# A nanobody against the helical face of Imm1

The site on immunity protein Imm1 from Thauera poses a mixed chemical problem: its helices display aromatic and aliphatic side chains among carboxylates and arginines. A binder has to cover the nonpolar surface while offering partners to any charges it shields from water. All structures and outcomes here are computed predictions, and none comes from an assay.

Target sequence: MVFKFILALLTNDVLASFLMKWNVQWSDWNSVFERNVATSNEAFTLLDEVRDTAKIPAIVEFFNHEGVSLGIGIGREKTVLTFQKSNDPPYFISIGESNSSGTTTFCYGTEESEYLERNLVDLDSGFRAVQEFLLSGEMPRTLQWEML

Starting nanobody: QVQLQESGGGLVQAGGSLRLSCAASGRTKNIRAMGWFRQAPGKEREFVATIGVSDGSTYYTDSVKGRFTISRDNAKNTVYLQMNSLKPDDTAVYYCAALHDYLTITTDPKYYSYWGQGTQVTVSS

In silico complex, binder last:
């Protein structure tokens, strides 16, 4: 009852900003890193910090308060995105334009994980998808996705 | 973080001119483009002009072409909007915004991650 009353007093933009705090996680071989961000400015500043300081390419994963997450690969000329609606399946991965059977790597959970080149998208598309996720908390509609 | 500070707004008669400035500070090396958006009362924020940081390319919304000129001082990380032949319809809060270098240039305000506080421009009849 009280929670519904408080939500009714907030505008959609203010509510999203106030409640849509993201816990952000990434790693290298040795360490797991974690930050909380509240705004797009903070999120993109953090992605720049990862780009500038990461020893190896890494998946940076944004979790909202409901456990919905978007992951984005940082450190290569192309990126890959992952999405989940909960801690349980199904899990989703971006679909790119490459027909290559090749692979690349991004560090996830302190391990280098392989990703198919067919799942890579350009950085512009990936970062538009991040911004859409930060605004809505939903699967970005500007990418095509397949189930893992 | 990137911080943007606008200045130069004010009150001007129709037909007059104003020059807006936006100084960028902080983590500015990762900016693709800087530009201006405006928001009139009761309306959505709309694109006015943008300039690419590396190539100096400029883009304008149709209603300001020939009247407004965007320019950049690379040494000071500052962009300017020279607004000539002002009309009452140009009355709005003008916002400086910056586009992250991972993105290609766009006129959609949704994809701009860095914003100033805005400066009021009022054009009287």
């Amino acid at each position: 009852m009280v929670f519904k009353f408080i939500l009714a007093l907030l505008t959609n933009d203010v509510l999203a900003s106030f409640l849509m705090k993201w816990n952000v996680q990434w790693s290298d071989w040795n360490s797991v890193f974690e930050r909380n961000v509240a705004t797009s400015n903070e999120a993109f500043t953090l992605l720049d910090e990862v780009r500038d300081t990461a020893k190896i390419p890494a998946i940076v994963e944004f979790f909202n308060h409901e456990g919905v997450s978007l992951g984005i690969g940082i450190g290569r000329e192309k990126t890959v995105l992952t999405f989940q609606k909960s801690n349980d399946p199904p899990y989703f991965i971006s679909i790119g334009e490459s027909n290559s059977s090749g692979t690349t790597t991004f560090c996830y959970g302190t391990e280098e994980s392989e990703y198919l080149e067919r799942n890579l998208v350009d950085l512009d598309s990936g970062f538009r998808a991040v911004q859409e996720f930060l605004l809505s908390g939903e699967m970005p509609r500007t990418l095509q996705w397949e189930m893992l | 973080q990137v911080q943007l500070q606008e200045s130069g707004g004010g009150l001007v008669q129709a037909g007059g001119s104003l020059r807006l400035s936006c100084a960028a500070s902080g983590r500015t090396k990762n900016i693709r483009a800087m530009g201006w958006f405006r928001q009139a009362p009761g309306k959505e924020r709309e694109f006015v002009a943008t300039i690419g940081v590396s190539d100096g390319s400029t883009y304008y919304t149709d209603s300001v072409k020939g009247r407004f000129t965007i320019s950049r001082d690379n040494a000071k990380n500052t962009v300017y909007l020279q607004m000539n032949s002002l009309k009452p319809d140009d009355t709005a809060v003008y916002y400086c915004a910056a586009l992250h270098d991972y993105l290609t240039i766009t006129t959609d305000p949704k994809y701009y991650s860095y914003w100033g506080q805005g400066t009021q421009v009022t054009v009287s009849s």

Numbering is sequential along each chain and follows no antibody scheme. Each mutant is made from the best design so far, and its substitutions are dropped unless stated otherwise.

## The CDR3 loop and neighbouring CDR1

The first mutant combines Asp101Thr and Leu103Asp in CDR3. Binder Asp101 forms a salt bridge with target Arg51, close to the like charge of Asp48, while binder Leu103 rests against target Phe127 and Arg128. The mutant is predicted to bind far more poorly than the starting design. No reliable pose emerges. A lost salt bridge or a charge beside a phenyl ring could each be responsible.

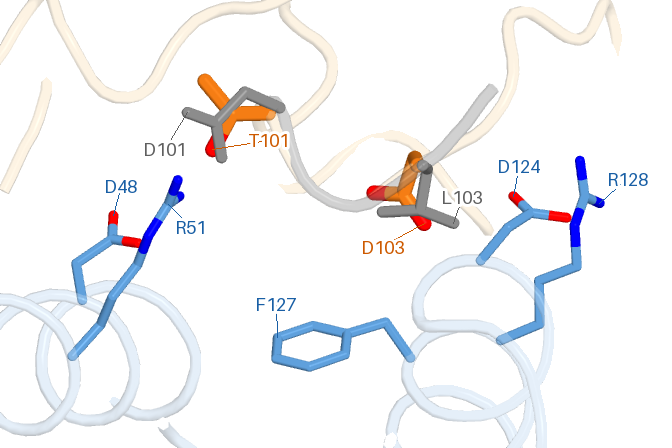
Asp101Thr and Leu103Asp laid onto the earlier pose, with old side chains gray, new ones orange, and target Asp48, Arg51, Asp124, Phe127 and Arg128 blue. The close-ups each come from a single predicted structure, whose polar contacts are dashed; a bond that most other predictions lack is treated as absent in the text.

Ser113Glu replaces a small CDR3 residue lying against target Phe44. Predicted affinity drops sharply. The binder cannot be placed with confidence, perhaps because a long, charged side chain is costly to desolvate beside that ring.

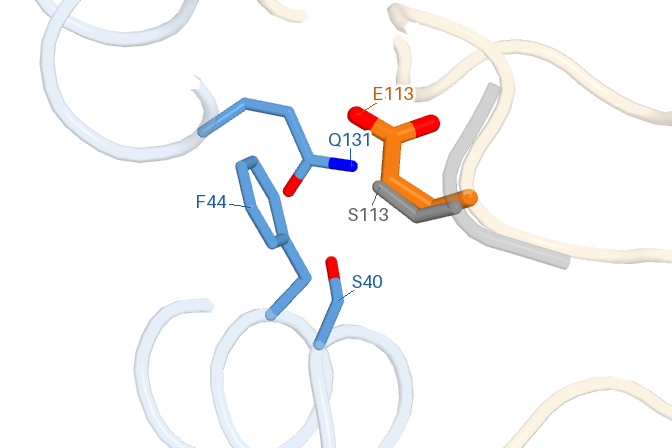
Ser113Glu with target Ser40, Phe44 and Gln131.

Leu103Gly removes the side chain that meets target Phe127 and Arg128. The mutant is expected to bind far worse. Its pose is uncertain, but lost packing and a floppier loop are both plausible causes.

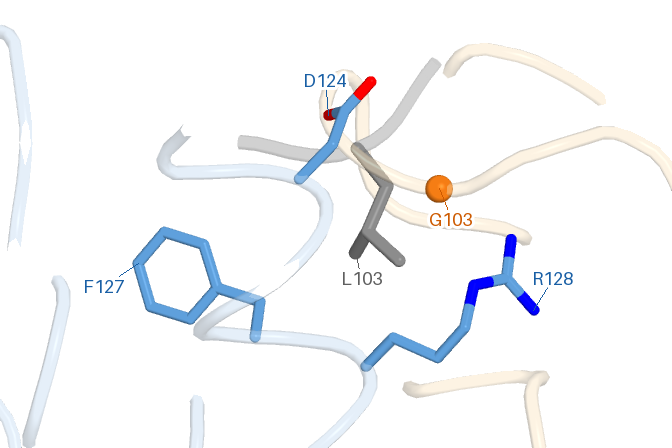
Leu103Gly with target Asp124, Phe127 and Arg128.

Arg27Lys comes with Asp101Tyr, which replaces the partner of target Arg51. In CDR1, binder Arg27 pairs with target Asp52, lies along Asp48 and Glu49, and hydrogen-bonds to the Asp48 backbone. The pair makes for a much worse predicted binder. Without a dependable pose, contacts cannot explain the loss.

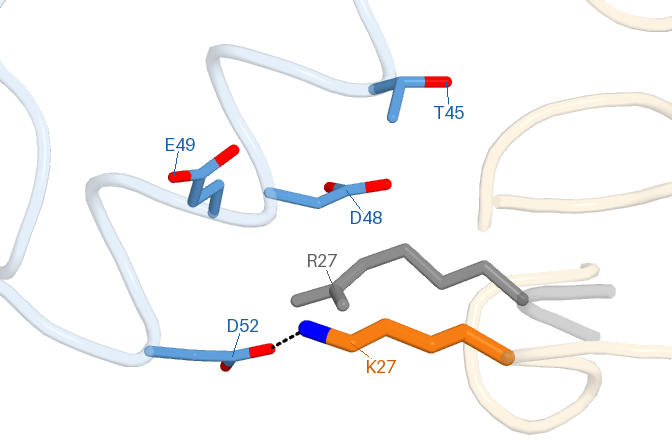
Arg27Lys with target Thr45, Asp48, Glu49 and Asp52.

## Around target Leu135, Phe44 and Phe127

Lys110Phe alters a CDR3 residue that forms a salt bridge with target Glu132, touches Leu135 and bonds to Gln131 through its own backbone. The modelled complex is about as stable as before, so lysine stays. Phenylalanine keeps the backbone bond and contacts all three residues, and binder Leu103 gains contact with target Asp124. Packing seemingly can stand in for this salt bridge.

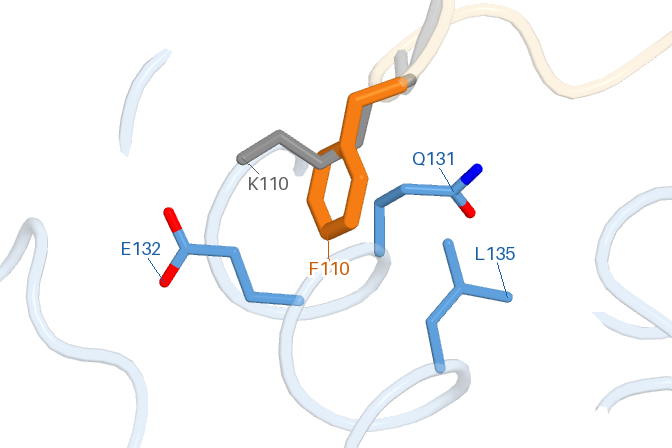
Lys110Phe with target Gln131, Glu132 and Leu135.

Ser113Asn returns to the serine beside target Phe44. This is predicted to be a better binder, and it becomes the best design so far. Asparagine keeps the ring contact and adds a hydrogen bond to target Ser40, although binder Tyr102 loses its bonds to target Arg51 and Asp124. A short, neutral amide probably reaches polar neighbours without the cost of glutamate's charge.

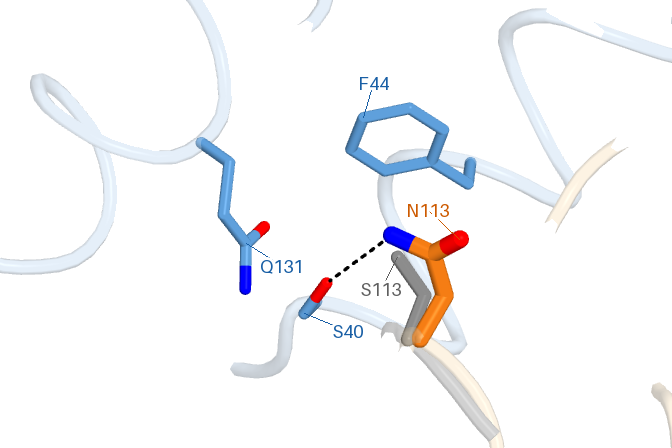
Ser113Asn with target Ser40, Phe44 and Gln131.

Leu103Ile and Lys110Met change the leucine on target Phe127 and Arg128 and the lysine paired with target Glu132. Computed affinity rises greatly, and both are carried forward. Isoleucine keeps leucine's partners, while methionine lies against target Glu132 and Leu135 and retains the backbone bond to Gln131.

Elsewhere, binder His100 reaches target Phe127, binder Tyr102 regains its bond to target Arg51, and the backbone of binder Tyr112 bonds to target Gln131. Binder Asn113 loses its bond to target Ser40. The whole loop may be better seated, though neither substitution can take the credit alone.

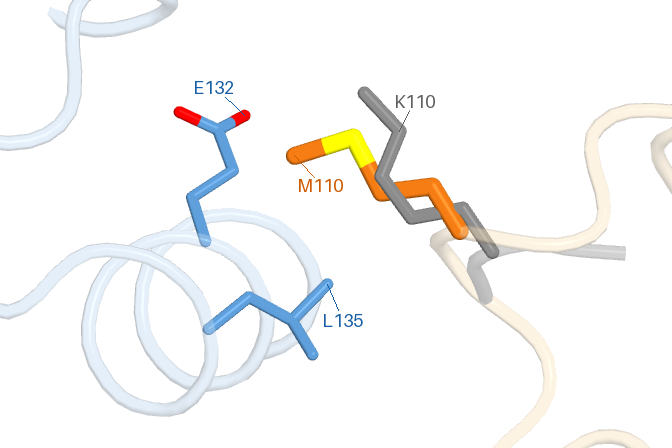
Lys110Met with target Glu132 and Leu135.

## The CDR3 tyrosines and CDR1 asparagine

Tyr102Asn replaces a ring that nestles against target Arg51, Leu123 and Phe127, with a hydrogen bond to Arg51. The prediction is far worse binding. The nanobody adopts a different pose, with Asn102 bonded to the backbone of target Glu112. The ring probably anchors the original pose by spanning residues that asparagine cannot.

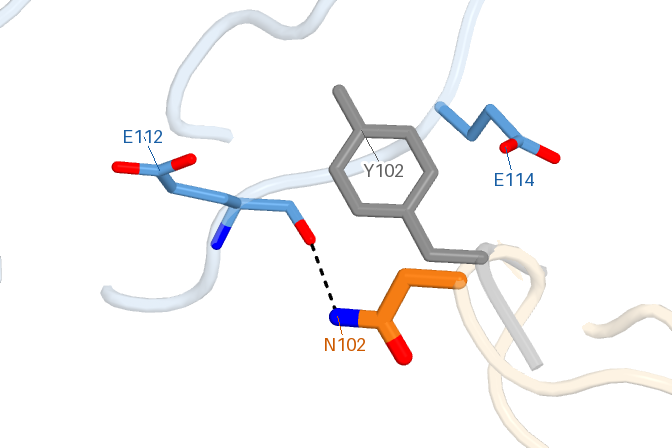
Tyr102Asn, with the old binder laid onto the new pose, beside target Glu112 and Glu114.

The next mutant pairs Tyr102Asn with Asn30Ser, at a CDR1 position touching target Asp48. This makes for a far worse modelled binder. The pose again changes, with Asn102 bonded to the backbone of target Glu112 and binder Ser30 against target Tyr108. Losing the binder's tyrosine could suffice to explain this.

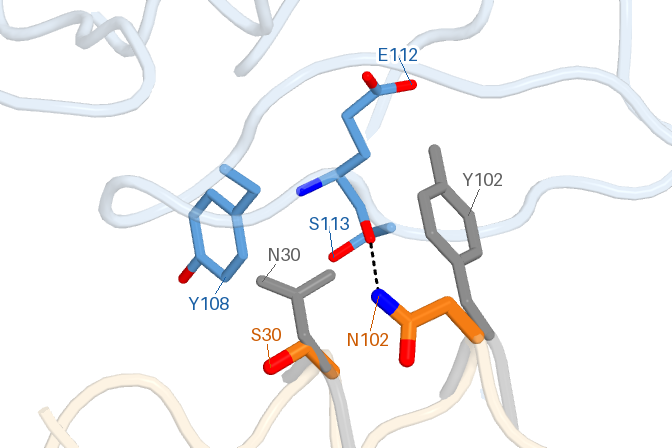
Tyr102Asn and Asn30Ser, with the old binder laid onto the new pose, beside target Tyr108, Glu112 and Ser113.

Asp101Glu lengthens the partner of target Arg51, and Tyr111Arg replaces a tyrosine that covers target Arg128, Gln131 and Glu132 and hydrogen-bonds to Glu132. With both, the complex is expected to be much less stable. No trustworthy pose is found. Repulsion between the new arginine and target Arg128 is one possibility.

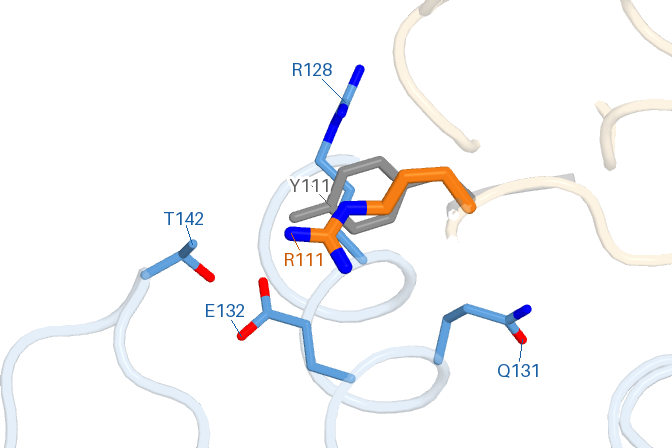
Tyr111Arg laid onto the earlier pose, with target Arg128, Gln131, Glu132 and Thr142.

Tyr111Gln changes that same tyrosine alone. It is predicted to be a far poorer binder. Glutamine touches only target Arg128, and binder Met110 loses contact with target Glu132. Hydrogen-bonding ability apparently cannot replace a broad ring across this helix.

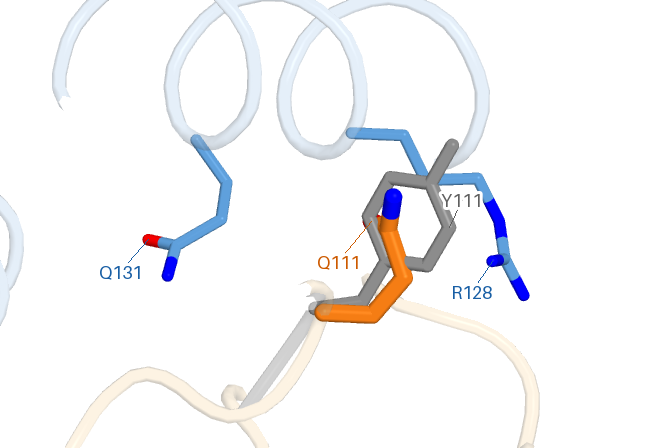
Tyr111Gln, with the old binder laid onto the new pose, beside target Arg128 and Gln131.

Tyr111Glu comes with Tyr114His, which alters a ring resting on target Asn41 and Phe44. Predicted affinity falls steeply. The pose is unresolved, and since losing binder Tyr111 could account for the fall, little is learned about histidine.

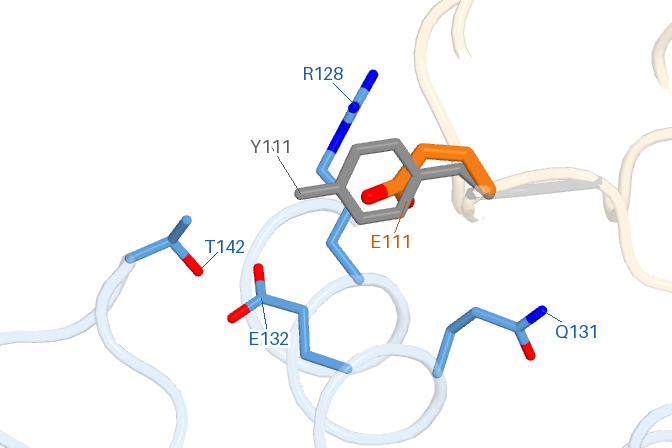
Tyr111Glu laid onto the earlier pose, with target Arg128, Gln131, Glu132 and Thr142.

Asn30Leu changes a neighbour of target Asp48, while Asp101Lys reverses the charge facing target Arg51. The mutant is computed to bind far worse. Leucine still touches Asp48, but lysine finds no lasting partner. Binder Tyr112 loses its bond to target Gln131, and binder Tyr114 leaves target Phe44. Removing the salt bridge may unsettle the loop, though leucine could contribute.

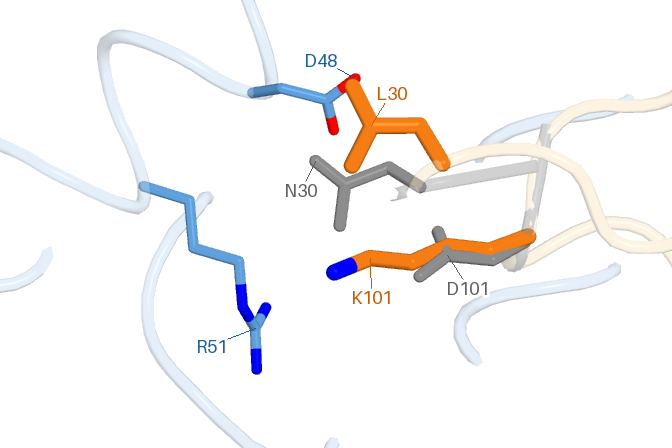
Asn30Leu and Asp101Lys with target Asp48 and Arg51.

Asn30Leu next accompanies Tyr112Pro, at the residue whose backbone bonds to target Gln131. Together they make for a much worse predicted binder, with no convincing pose. Proline lacks an amide hydrogen and restricts backbone angles, so it may disrupt this stretch of CDR3.

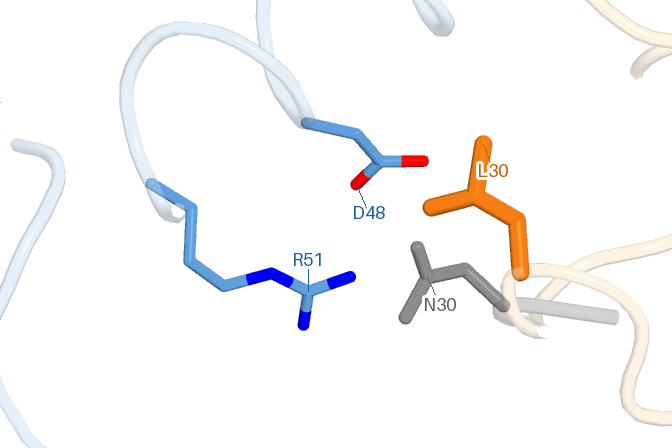
Asn30Leu laid onto the earlier pose, with target Asp48 and Arg51.

Asn30His and Tyr111Glu alter the contact with target Asp48 and the ring over target Arg128, Gln131 and Glu132. The modelled complex is far less stable. Its geometry is uncertain, but exchanging a ring for a carboxylate near Glu132 is plausibly costly.

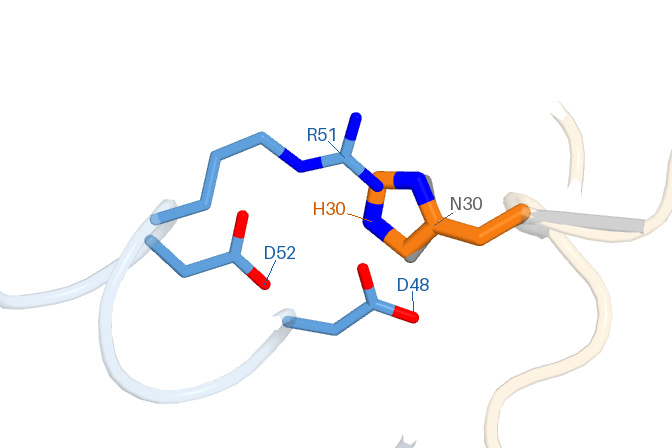
Asn30His laid onto the earlier pose, with target Asp48, Arg51 and Asp52.

## Around target Asp48, Asp124 and Arg128

Arg27Gln replaces the arginine paired with target Asp52, and Thr104Ser trims a CDR3 residue that touches and hydrogen-bonds to target Asp124, with backbone bonds to Asp124 and Arg128. The mutant is predicted to be a better binder, and both substitutions are kept. Glutamine only grazes target Thr45, while serine preserves the hydrogen bonds but gives up the packing. These contacts do not explain the gain, though they suggest that the arginine's salt bridge is dispensable.

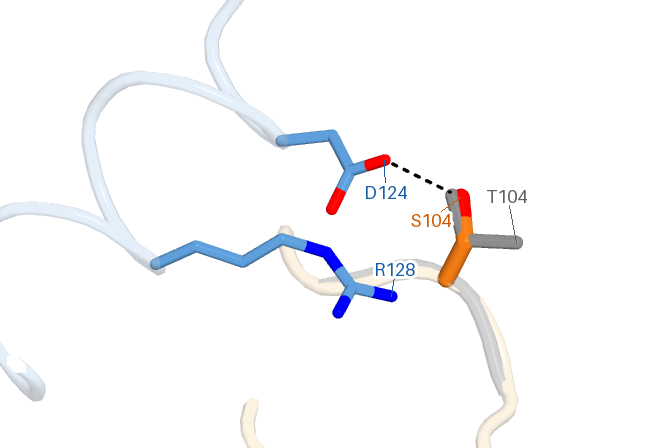
Thr104Ser with target Asp124 and Arg128.

Asn30Gly removes a side chain now hydrogen-bonded to target Asp48 and Arg51, and Tyr111Asn shrinks the residue spanning target Arg128, Gln131 and Glu132. Expected affinity decreases greatly. No clear pose remains, and the result fits the other losses of binder Tyr111.

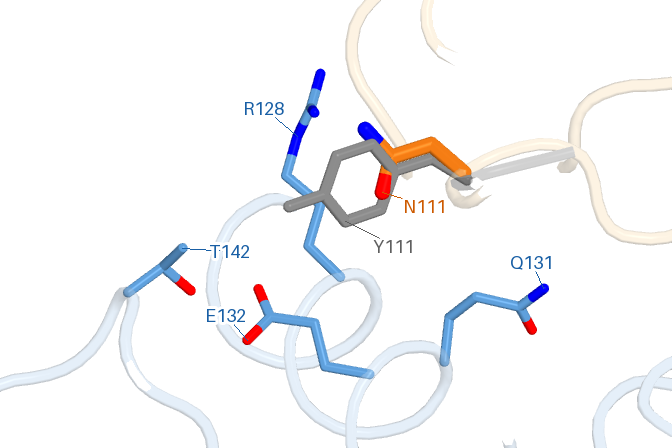
Tyr111Asn laid onto the earlier pose, with target Arg128, Gln131, Glu132 and Thr142.

Ile103Leu and Ser104Thr restore the starting residues facing target Asp124, Phe127 and Arg128. Relative to the best design so far, predicted binding is far worse. Local contacts persist, and threonine again packs against Asp124. However, binder His100 leaves target Phe127, and binder Tyr102 and Tyr112 lose their bonds to target Arg51 and Gln131, respectively. These same contacts appeared in the mutant that introduced Ile103, which suggests that its branching near the backbone helps seat the loop, although no mutant isolates this.

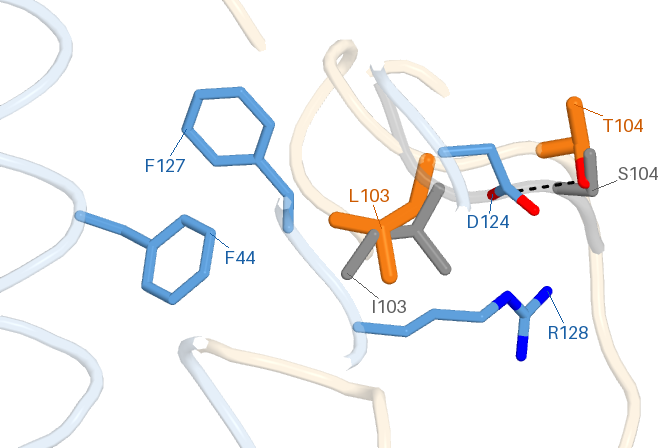
Ile103Leu and Ser104Thr with target Phe44, Asp124, Phe127 and Arg128.

## The whole interface

The best design overall carries Arg27Gln, Leu103Ile, Thr104Ser, Lys110Met and Ser113Asn, and is predicted to bind far better than the start, with a confidently modelled interface.

Final nanobody: QVQLQESGGGLVQAGGSLRLSCAASGQTKNIRAMGWFRQAPGKEREFVATIGVSDGSTYYTDSVKGRFTISRDNAKNTVYLQMNSLKPDDTAVYYCAALHDYISITTDPMYYNYWGQGTQVTVSS

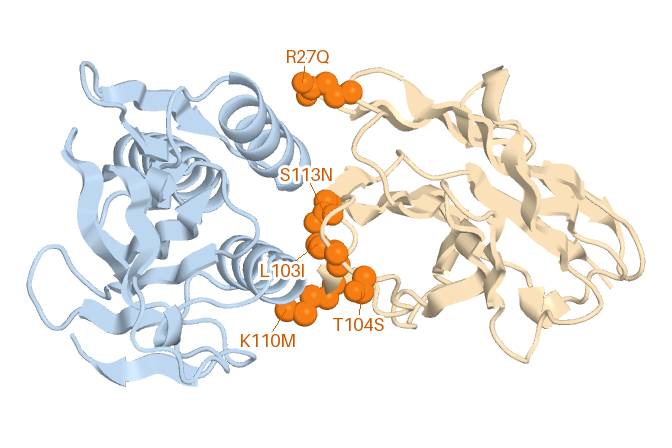
The final complex, with the target pale blue, the binder pale orange and side chains that differ from the start as orange spheres.

The predictions favor a CDR3 that covers target Phe44, Phe127 and the adjoining helical surface with mostly uncharged side chains. On the binder, that means tyrosines at 102 and 111, a branched hydrophobic residue at 103, probably isoleucine, and a short neutral amide at 113. Serine at 104, methionine at 110 and glutamine at 27 belong to favored pairs, so their separate contributions are unknown.

The predictions disfavor shrinking either tyrosine, stripping the side chain from 103 or placing glutamate at 113. Binder Asn30, Asp101, Tyr112 and Tyr114 are prudent to keep, although each is changed only alongside another residue. Salt bridges from 27 and 110 appear optional, and this target seems to ask chiefly for a closely fitting loop with well-placed hydrogen bonds.